User: The target is acyl carrier protein from Bombilactobacillus bombi.

Target sequence: MTKDEIFEKVKTIIVQQTGISKEKIFLNSNIKNDLNVDSLDIFEVINELEDQFKIRIEDETGIETVGDLVNFVHHQLSIN

Starting nanobody, numbered sequentially along the chain: QVKLEESGGGSVQTGGSLRLTCAASGRTDSVRSYGWFRQAPGKEREFVSGIVASTGWTGYADSVKGRFTISRDNAKNTVDLQMNSLKPEDTAIYYCAAHLPGNRGRGQERFAYWGQGTQVTVSS

The predicted pose of the binder on its target:
């Protein structure tokens, strides 16, 4: 999958799990601070990402922005 | 069709430890994730910790990170919450909950099955 395709899926997941408007989600958005999500929201987003992409997310270290998350997912899909 | 039963609650002093156990039965192979929630008197129920059934990824509320550890035993169908360095503000009824595919909503509304709760009291 391309990074653009991953970004669109990630955006959809964030909207579905948090209720945040799609138009407020950019690659440079800080997940915790700019999107104002709580710990349960983050847990559910991670859960959905693992399910939809069939990837393993062991921790979120180094993932602060939506762009960081997209890059992480892209990398995980390349190594499988 | 998932039954959840909490145990291990009780009273301890500040700095103490407790281990809660959630025994799951029924169609547990359908569960996507398990969560521990808590509700203190006069407060809303809040997320404490969760574990993804397929990968074992764990999440924690900021207030409990580094003190609480969630774990799962597939053979026993149990989900445990090891609570260390307990504080009076951890006093609450603790609930085990299960999230299945197709459950939607925000926050705790995603969890379709809940246990009866177990009381944890931390004294000064």
């Amino acid at each position: 999958m391309t990074k653009d395709e991953i970004f669109e899926k990630v955006k959809t997941i964030i909207v579905q799990q948090t209720g945040i408007s799609k138009e407020k989600i950019f690659l440079n958005s800080n997940i915790k601070n700019d999107l104002n999500v709580d710990s349960l929201d983050i847990f559910e987003v991670i859960n959905e990402l693992e399910d939809q992409f069939k990837i393993r997310i062991e921790d979120e270290t180094g993932i602060e922005t939506v762009g960081d998350l997209v890059n992480f997912v892209h990398h995980q899909l390349s190594i499988n | 069709q998932v039954k959840l039963e909490e145990s291990g609650g009780g009273s301890v002093q500040t700095g103490g430890s407790l281990r809660l156990t959630c025994a799951a039965s029924g169609r547990t192979d359908s569960v996507r994730s398990y969560g521990w929630f808590r509700q203190a008197p006069g407060k809303e129920r809040e997320f404490v910790s969760g574990i993804v059934a397929s990968t074992g990824w764990t999440g924690y509320a900021d207030s409990v990170k580094g003190r609480f550890t969630i774990s799962r035993d597939n053979a026993k169908n149990t989900v445990d919450l090891q609570m260390n360095s307990l504080k009076p503000e951890d006093t609450a009824i603790y609930y085990c909950a299960a999230h299945l595919p197709g459950n939607r909503g925000r926050g705790q509304e995603r969890f379709a099955y809940w246990g009866q709760g177990t009381q944890v009291t931390v004294s000064s």

Model: All the structures and binding outcomes discussed here are computational predictions, and none comes from an assay.

User: What does the binder replacement Arg104→Leu do in the first trial?

Model: It ranks about level with the starting design, which remains the template, meaning the best design so far. Arg104, in CDR3, only grazes target Glu48, and leucine finds no lasting contact. Binder Arg110 picks up a salt bridge to Glu48, which may offset any small loss.

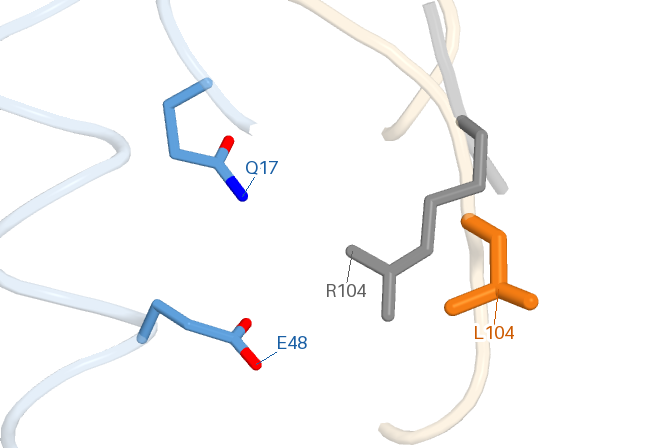
Arg104→Leu near target Gln17 and Glu48, with the old side chain gray, the new one orange and target residues blue. Only one of the repeated predictions is pictured each time, with dashes for its possible hydrogen bonds; the text goes by what most predictions agree on, which may be fewer bonds.

User: What about Ser33→Arg, Ile51→Leu, Thr55→Ser and Arg104→Lys together?

Model: The combination ranks lower and is dropped. In the template, CDR1's Ser33 rests against target Phe43, CDR2's Ile51 brushes it, Thr55 hydrogen-bonds to target Glu50, and Arg104 is peripheral. The variant cannot be placed reliably on the target, and no single replacement can be blamed.

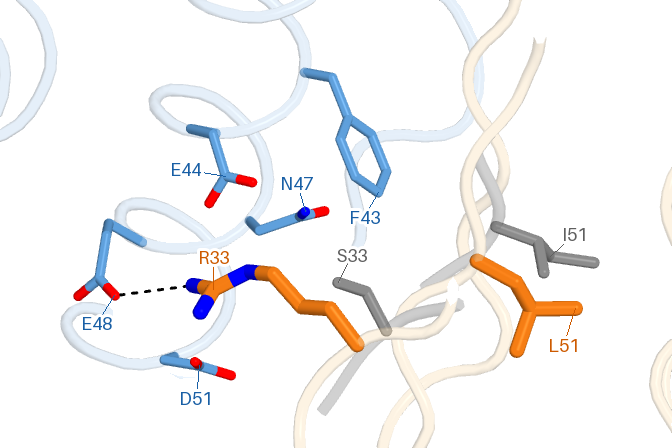
Ser33→Arg and Ile51→Leu with target Phe43, Glu44, Asn47, Glu48 and Asp51.

User: And Tyr34→Trp, Gly50→Lys, Thr55→Ile and Arg106→Lys?

Model: This set is inferior by the score, and its binding position is uncertain. Binder Tyr34 and Gly50 lie at the edge of target Phe43, while Arg106 forms a salt bridge with target Asp41. Isoleucine lacks the hydroxyl that Thr55 can offer target Glu50, but that is only one possible cause.

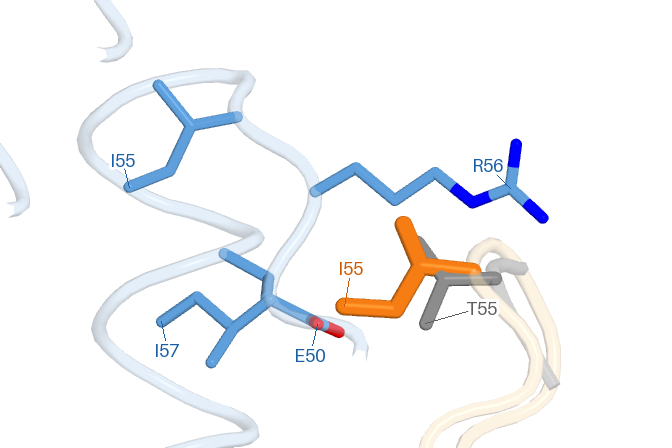
Thr55→Ile, laid onto the template's pose, with target Glu50, Ile55, Arg56 and Ile57.

User: How does Ile51→Pro fare?

Model: Predicted binding is weaker, with no dependable model of the complex. Ile51 has little contact with target Phe43 to lose. Proline removes a backbone NH and restricts the chain, so it may distort the start of CDR2.

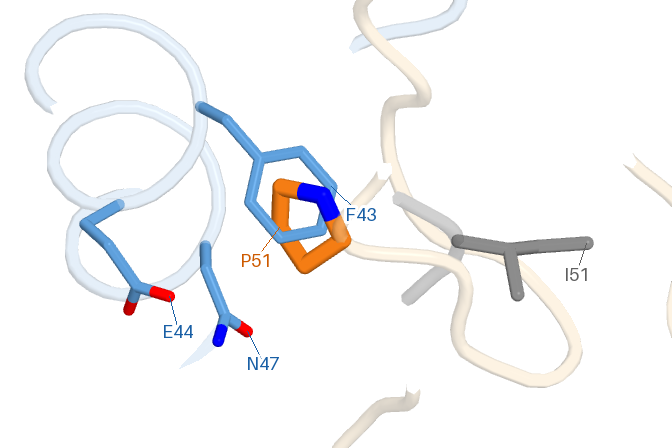
Ile51→Pro, laid onto the template's pose, with target Phe43, Glu44 and Asn47.

User: What happens with Arg104→Tyr?

Model: The score is essentially unchanged, so the template stays. Like leucine, tyrosine gives up the faint touch on target Glu48 and settles against nothing else. This position seems to contribute little.

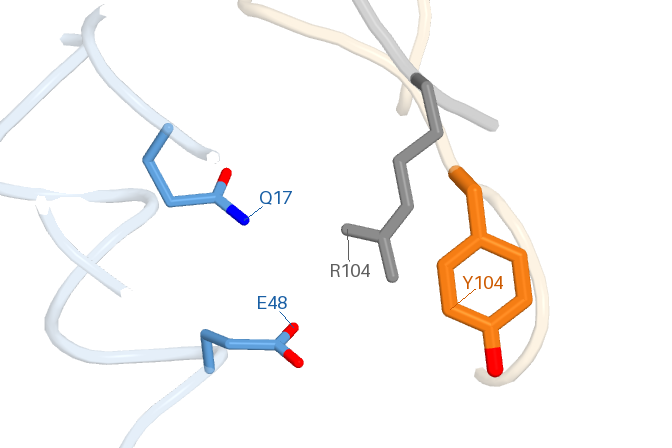
Arg104→Tyr near target Gln17 and Glu48.

User: And Arg32→Lys, in CDR1?

Model: The calculation has no clear preference, and arginine is kept. Arg32 lies against target Asn47 and Asp51, whereas lysine forms salt bridges with Glu48 and Asp51. A positive charge suits this acidic patch, but the ion pairs apparently offer no more than the packing they replace.

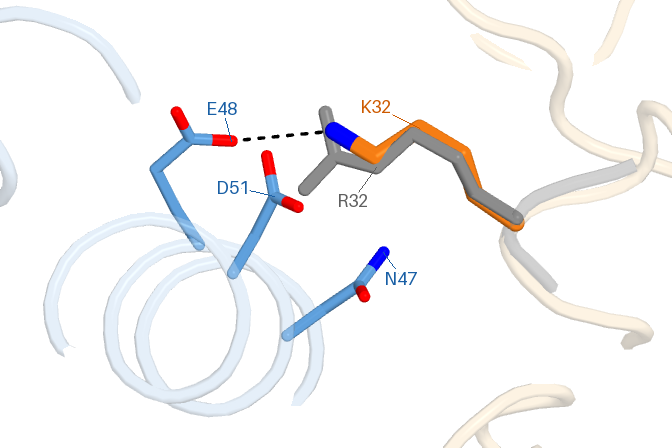
Arg32→Lys with target Asn47, Glu48 and Asp51.

User: What does Gly50→Tyr do?

Model: It is disfavored by the calculation. Gly50, in CDR2, just reaches target Phe43, and with tyrosine there the binding arrangement becomes uncertain. The ring may need more room than this spot allows.

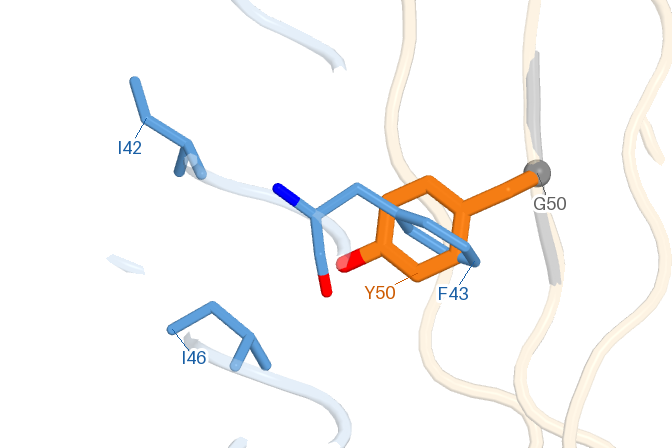
Gly50→Tyr, laid onto the template's pose, with target Ile42, Phe43 and Ile46.

User: What about combining Arg32→His, Ser33→Gln, Gly59→Ser and Gly107→Gln?

Model: The variant ranks worse and is set aside. In the template, Arg32 meets target Asn47 and Asp51, Ser33 meets Phe43, and Gly59 and Gly107 skim Phe43 and Leu40, respectively. Enlarging the small residues could crowd the interface, but the predicted complex is too uncertain to show this or to separate the replacements.

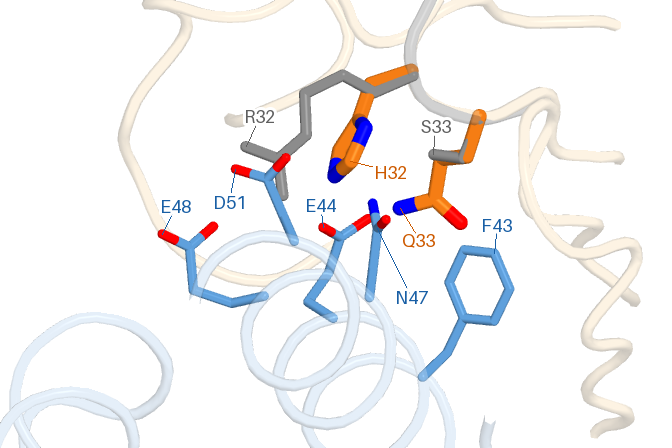
Arg32→His and Ser33→Gln, laid onto the template's pose, with target Phe43, Glu44, Asn47, Glu48 and Asp51.

User: How does Arg106→Leu compare?

Model: It roughly ties with the template and is not adopted. Arg106, in CDR3, hydrogen-bonds to the backbone of target Thr18 and pairs with Asp41. Leucine's side chain can do neither, and the variant has no trustworthy placement, so the contacts do not explain the tie.

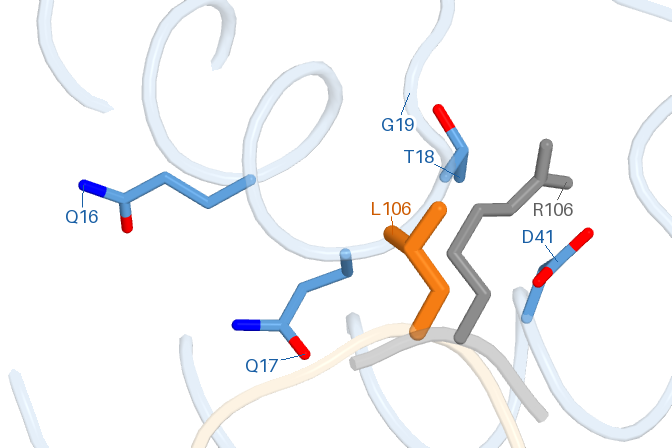
Arg106→Leu with target Gln16, Gln17, Thr18, Gly19 and Asp41.

User: And Val52→Asn?

Model: Predicted binding is stronger, and this variant becomes the template. Val52, in CDR2, leans on target Phe43, whereas asparagine lies against target Asn47 and hydrogen-bonds to it. The position borders both greasy and polar surface, and pairing the amides appears to be worth more than valine's hydrophobic contact.

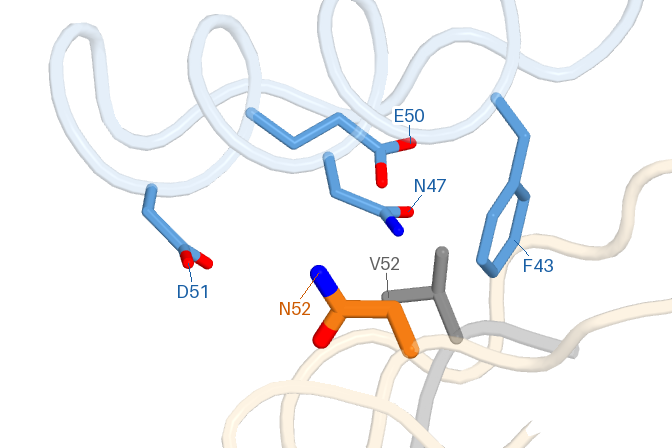
Val52→Asn with target Phe43, Asn47, Glu50 and Asp51.

User: What does Gly50→Ser do on that template?

Model: It ranks lower, so glycine stays. Even this small side chain, at a position that scarcely meets target Phe43, leaves the binder without a reliable placement. Together with the tyrosine result, this suggests that the site has almost no spare room or needs glycine's backbone flexibility.

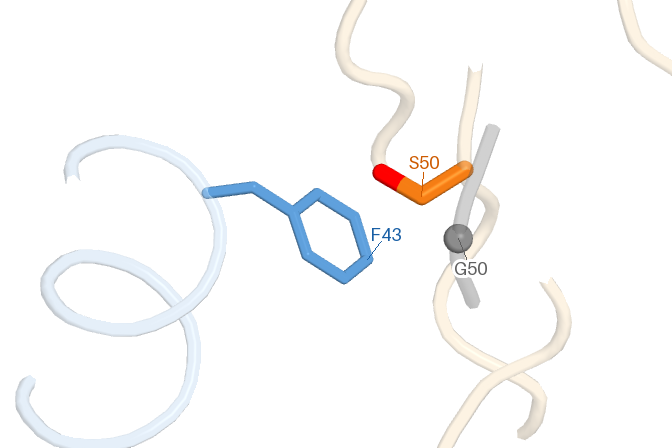
Gly50→Ser beside target Phe43.

User: How about Trp57→Phe?

Model: Phenylalanine is superior by the score and joins Asn52 in the template. Trp57, in CDR2, covers target Phe43 and Ile46 and hydrogen-bonds to the backbone of target Ile57. Phenylalanine loses that bond but keeps the packing and extends it to target Ile57 and Asp59. The smaller ring probably fits this largely hydrophobic patch more closely.

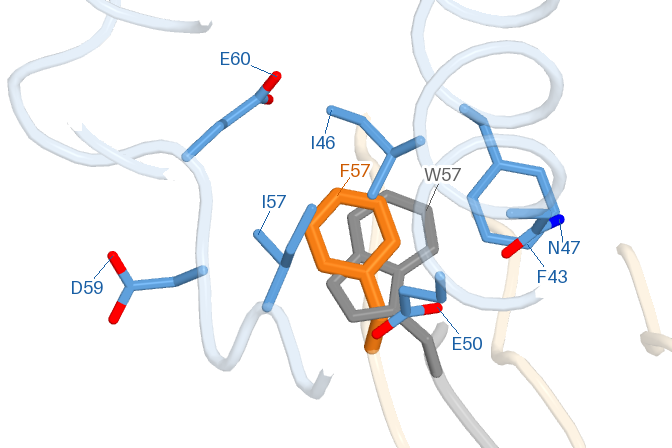
Trp57→Phe with target Phe43, Ile46, Asn47, Glu50, Ile57, Asp59 and Glu60.

User: What is the effect of Arg110→Leu?

Model: The ranking hardly moves, and arginine is retained. Leucine preserves this CDR3 position's contact with target Glu44 but loses the hydrogen bond to the backbone of Gln17. Binder Asn52 also stops nestling against target Asn47. Neither lost contact appears essential.

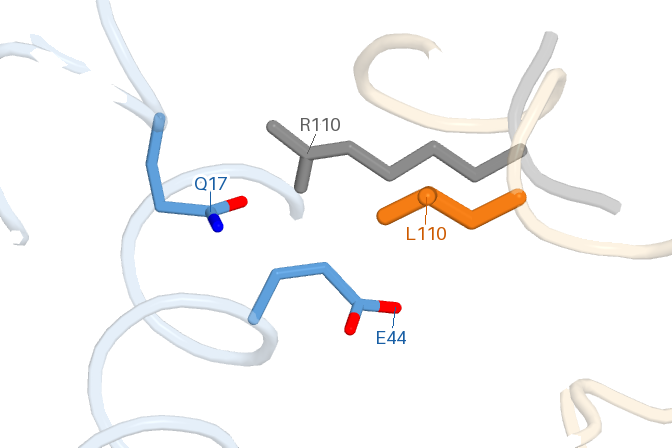
Arg110→Leu with target Gln17 and Glu44.

User: And Gly59→Leu?

Model: Predicted binding is about the same, leaving the template as it is. Gly59, in CDR2, only brushes target Phe43, while leucine reaches Ser39, Ile42 and Phe43. However, binder Tyr60 loses a backbone hydrogen bond to target Ser39, which may cancel the added packing.

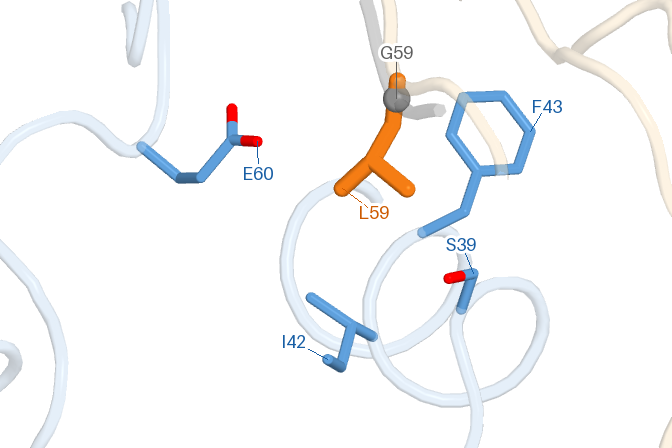
Gly59→Leu with target Ser39, Ile42, Phe43 and Glu60.

User: What happens with Phe57→Ile?

Model: The calculation disfavors it, so phenylalanine stays. The ring spans target Phe43, Ile46, Ile57 and Asp59, whereas isoleucine reaches only target Ile57. The salt bridge from binder Lys65 to target Glu60 also disappears. Hydrophobicity alone seems insufficient here, since both aromatic residues cover surface that the shorter, branched chain misses.

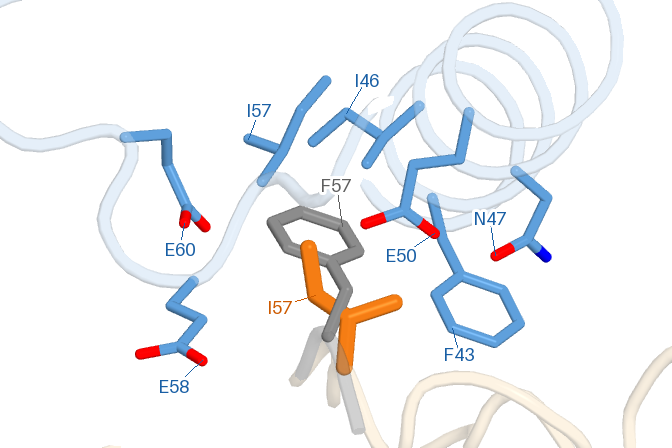
Phe57→Ile with target Phe43, Ile46, Asn47, Glu50, Ile57, Glu58 and Glu60.

User: What about Arg32→Trp, Thr55→Ser, Pro101→Tyr and Phe111→Tyr together?

Model: This variant ranks far higher, and all four replacements enter the template. Trp32 gives up arginine's salt bridges to target Glu48 and Asp51 and its hydrogen bond to the Asn47 backbone, but lies across those residues and hydrogen-bonds to Glu44. In CDR3, Tyr111 keeps phenylalanine's contact with target Leu40 and adds a hydrogen bond to Glu44. Ser55 preserves threonine's bonds to target Glu50 and Arg56, while position 101 has no stable contact before or after.

Elsewhere, binder Ser33 gains a hydrogen bond to target Glu44, and Arg106 gains one to the Gln16 backbone. Surrounding the Glu44 carboxylate with donors is a plausible source of the gain, but no replacement can be credited individually.

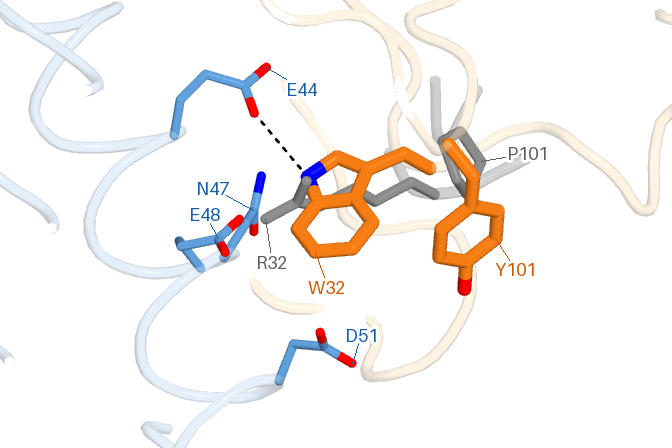
Arg32→Trp and Pro101→Tyr with target Glu44, Asn47, Glu48 and Asp51.

User: How does Trp32→Tyr fare?

Model: The two are comparable by the score, and tryptophan is kept. Tyrosine loses the bond to target Glu44 and the packing against Glu48 and Asp51. It still lies against Asn47, however, and hydrogen-bonds to Glu48 and to the backbone there. Either ring seems able to serve, through different polar contacts.

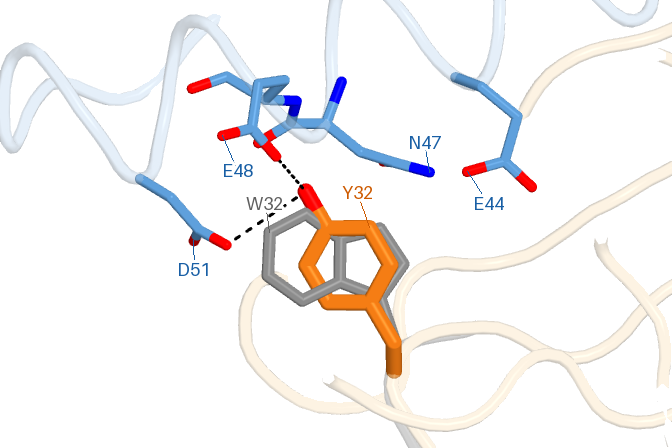
Trp32→Tyr with target Glu44, Asn47, Glu48 and Asp51.

User: And Gly107→Arg?

Model: Predicted binding is far weaker, so the replacement is discarded. Gly107, in CDR3, sits lightly against target Leu40 and Asp41. Arginine forms salt bridges with Asp38 and Asp41, but binder Trp32 loses its bond to target Glu44, and Arg106 loses its bond to the Gln16 backbone. The long side chain may shift the loop or the whole binder, at a cost the charge pairing cannot repay.

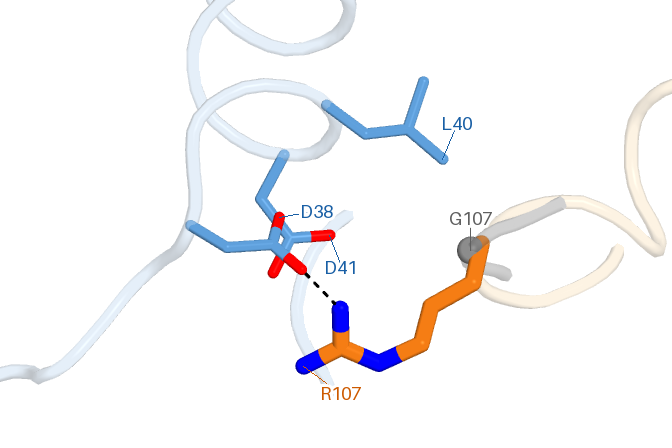
Gly107→Arg with target Asp38, Leu40 and Asp41.

User: Which design is best overall?

Model: It is the one carrying Arg32→Trp, Val52→Asn, Thr55→Ser, Trp57→Phe, Pro101→Tyr and Phe111→Tyr. It ranks far better than the start, and its interface is predicted with confidence.

Final sequence: QVKLEESGGGSVQTGGSLRLTCAASGRTDSVWSYGWFRQAPGKEREFVSGINASSGFTGYADSVKGRFTISRDNAKNTVDLQMNSLKPEDTAIYYCAAHLYGNRGRGQERYAYWGQGTQVTVSS

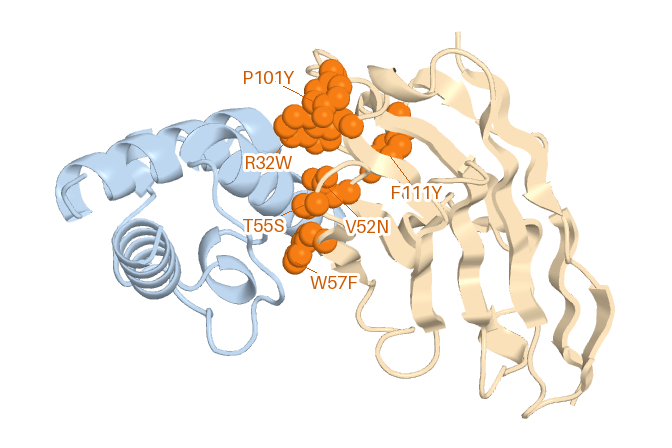
The whole final complex, with the target pale blue, the binder pale orange and side chains that differ from the start as orange spheres.

User: What does this target want from a binder?

Model: The predictions favor aromatic cover for its hydrophobic surface, bordered by hydrogen-bond donors. At binder position 57, phenylalanine does best of the residues tried, covering target Phe43, Ile46 and Ile57. Binder Tyr111 and framework Phe37 and Phe47 surround target Leu40.

On the polar side, the calculations favor asparagine at binder position 52, facing target Asn47. The best model also has a small hydroxyl residue at 55 for target Glu50, and tryptophan at 32, where tyrosine does about as well. Binder Trp32, Ser33, His99 and Tyr111 all hydrogen-bond to target Glu44.

Binder Arg106 and Arg110 reach the target's Gln16 to Thr18 stretch, although leucine at either position leaves the ranking similar. Framework Asp62 and Lys65 pair with target Lys32 and Glu60, respectively.

The predictions favor keeping glycine at binder positions 50 and 107, and avoiding proline at 51 and isoleucine at 57. Although this target surface is acidic, extra salt bridges alone do not promise stronger predicted binding, especially when they come at the cost of existing hydrogen bonds.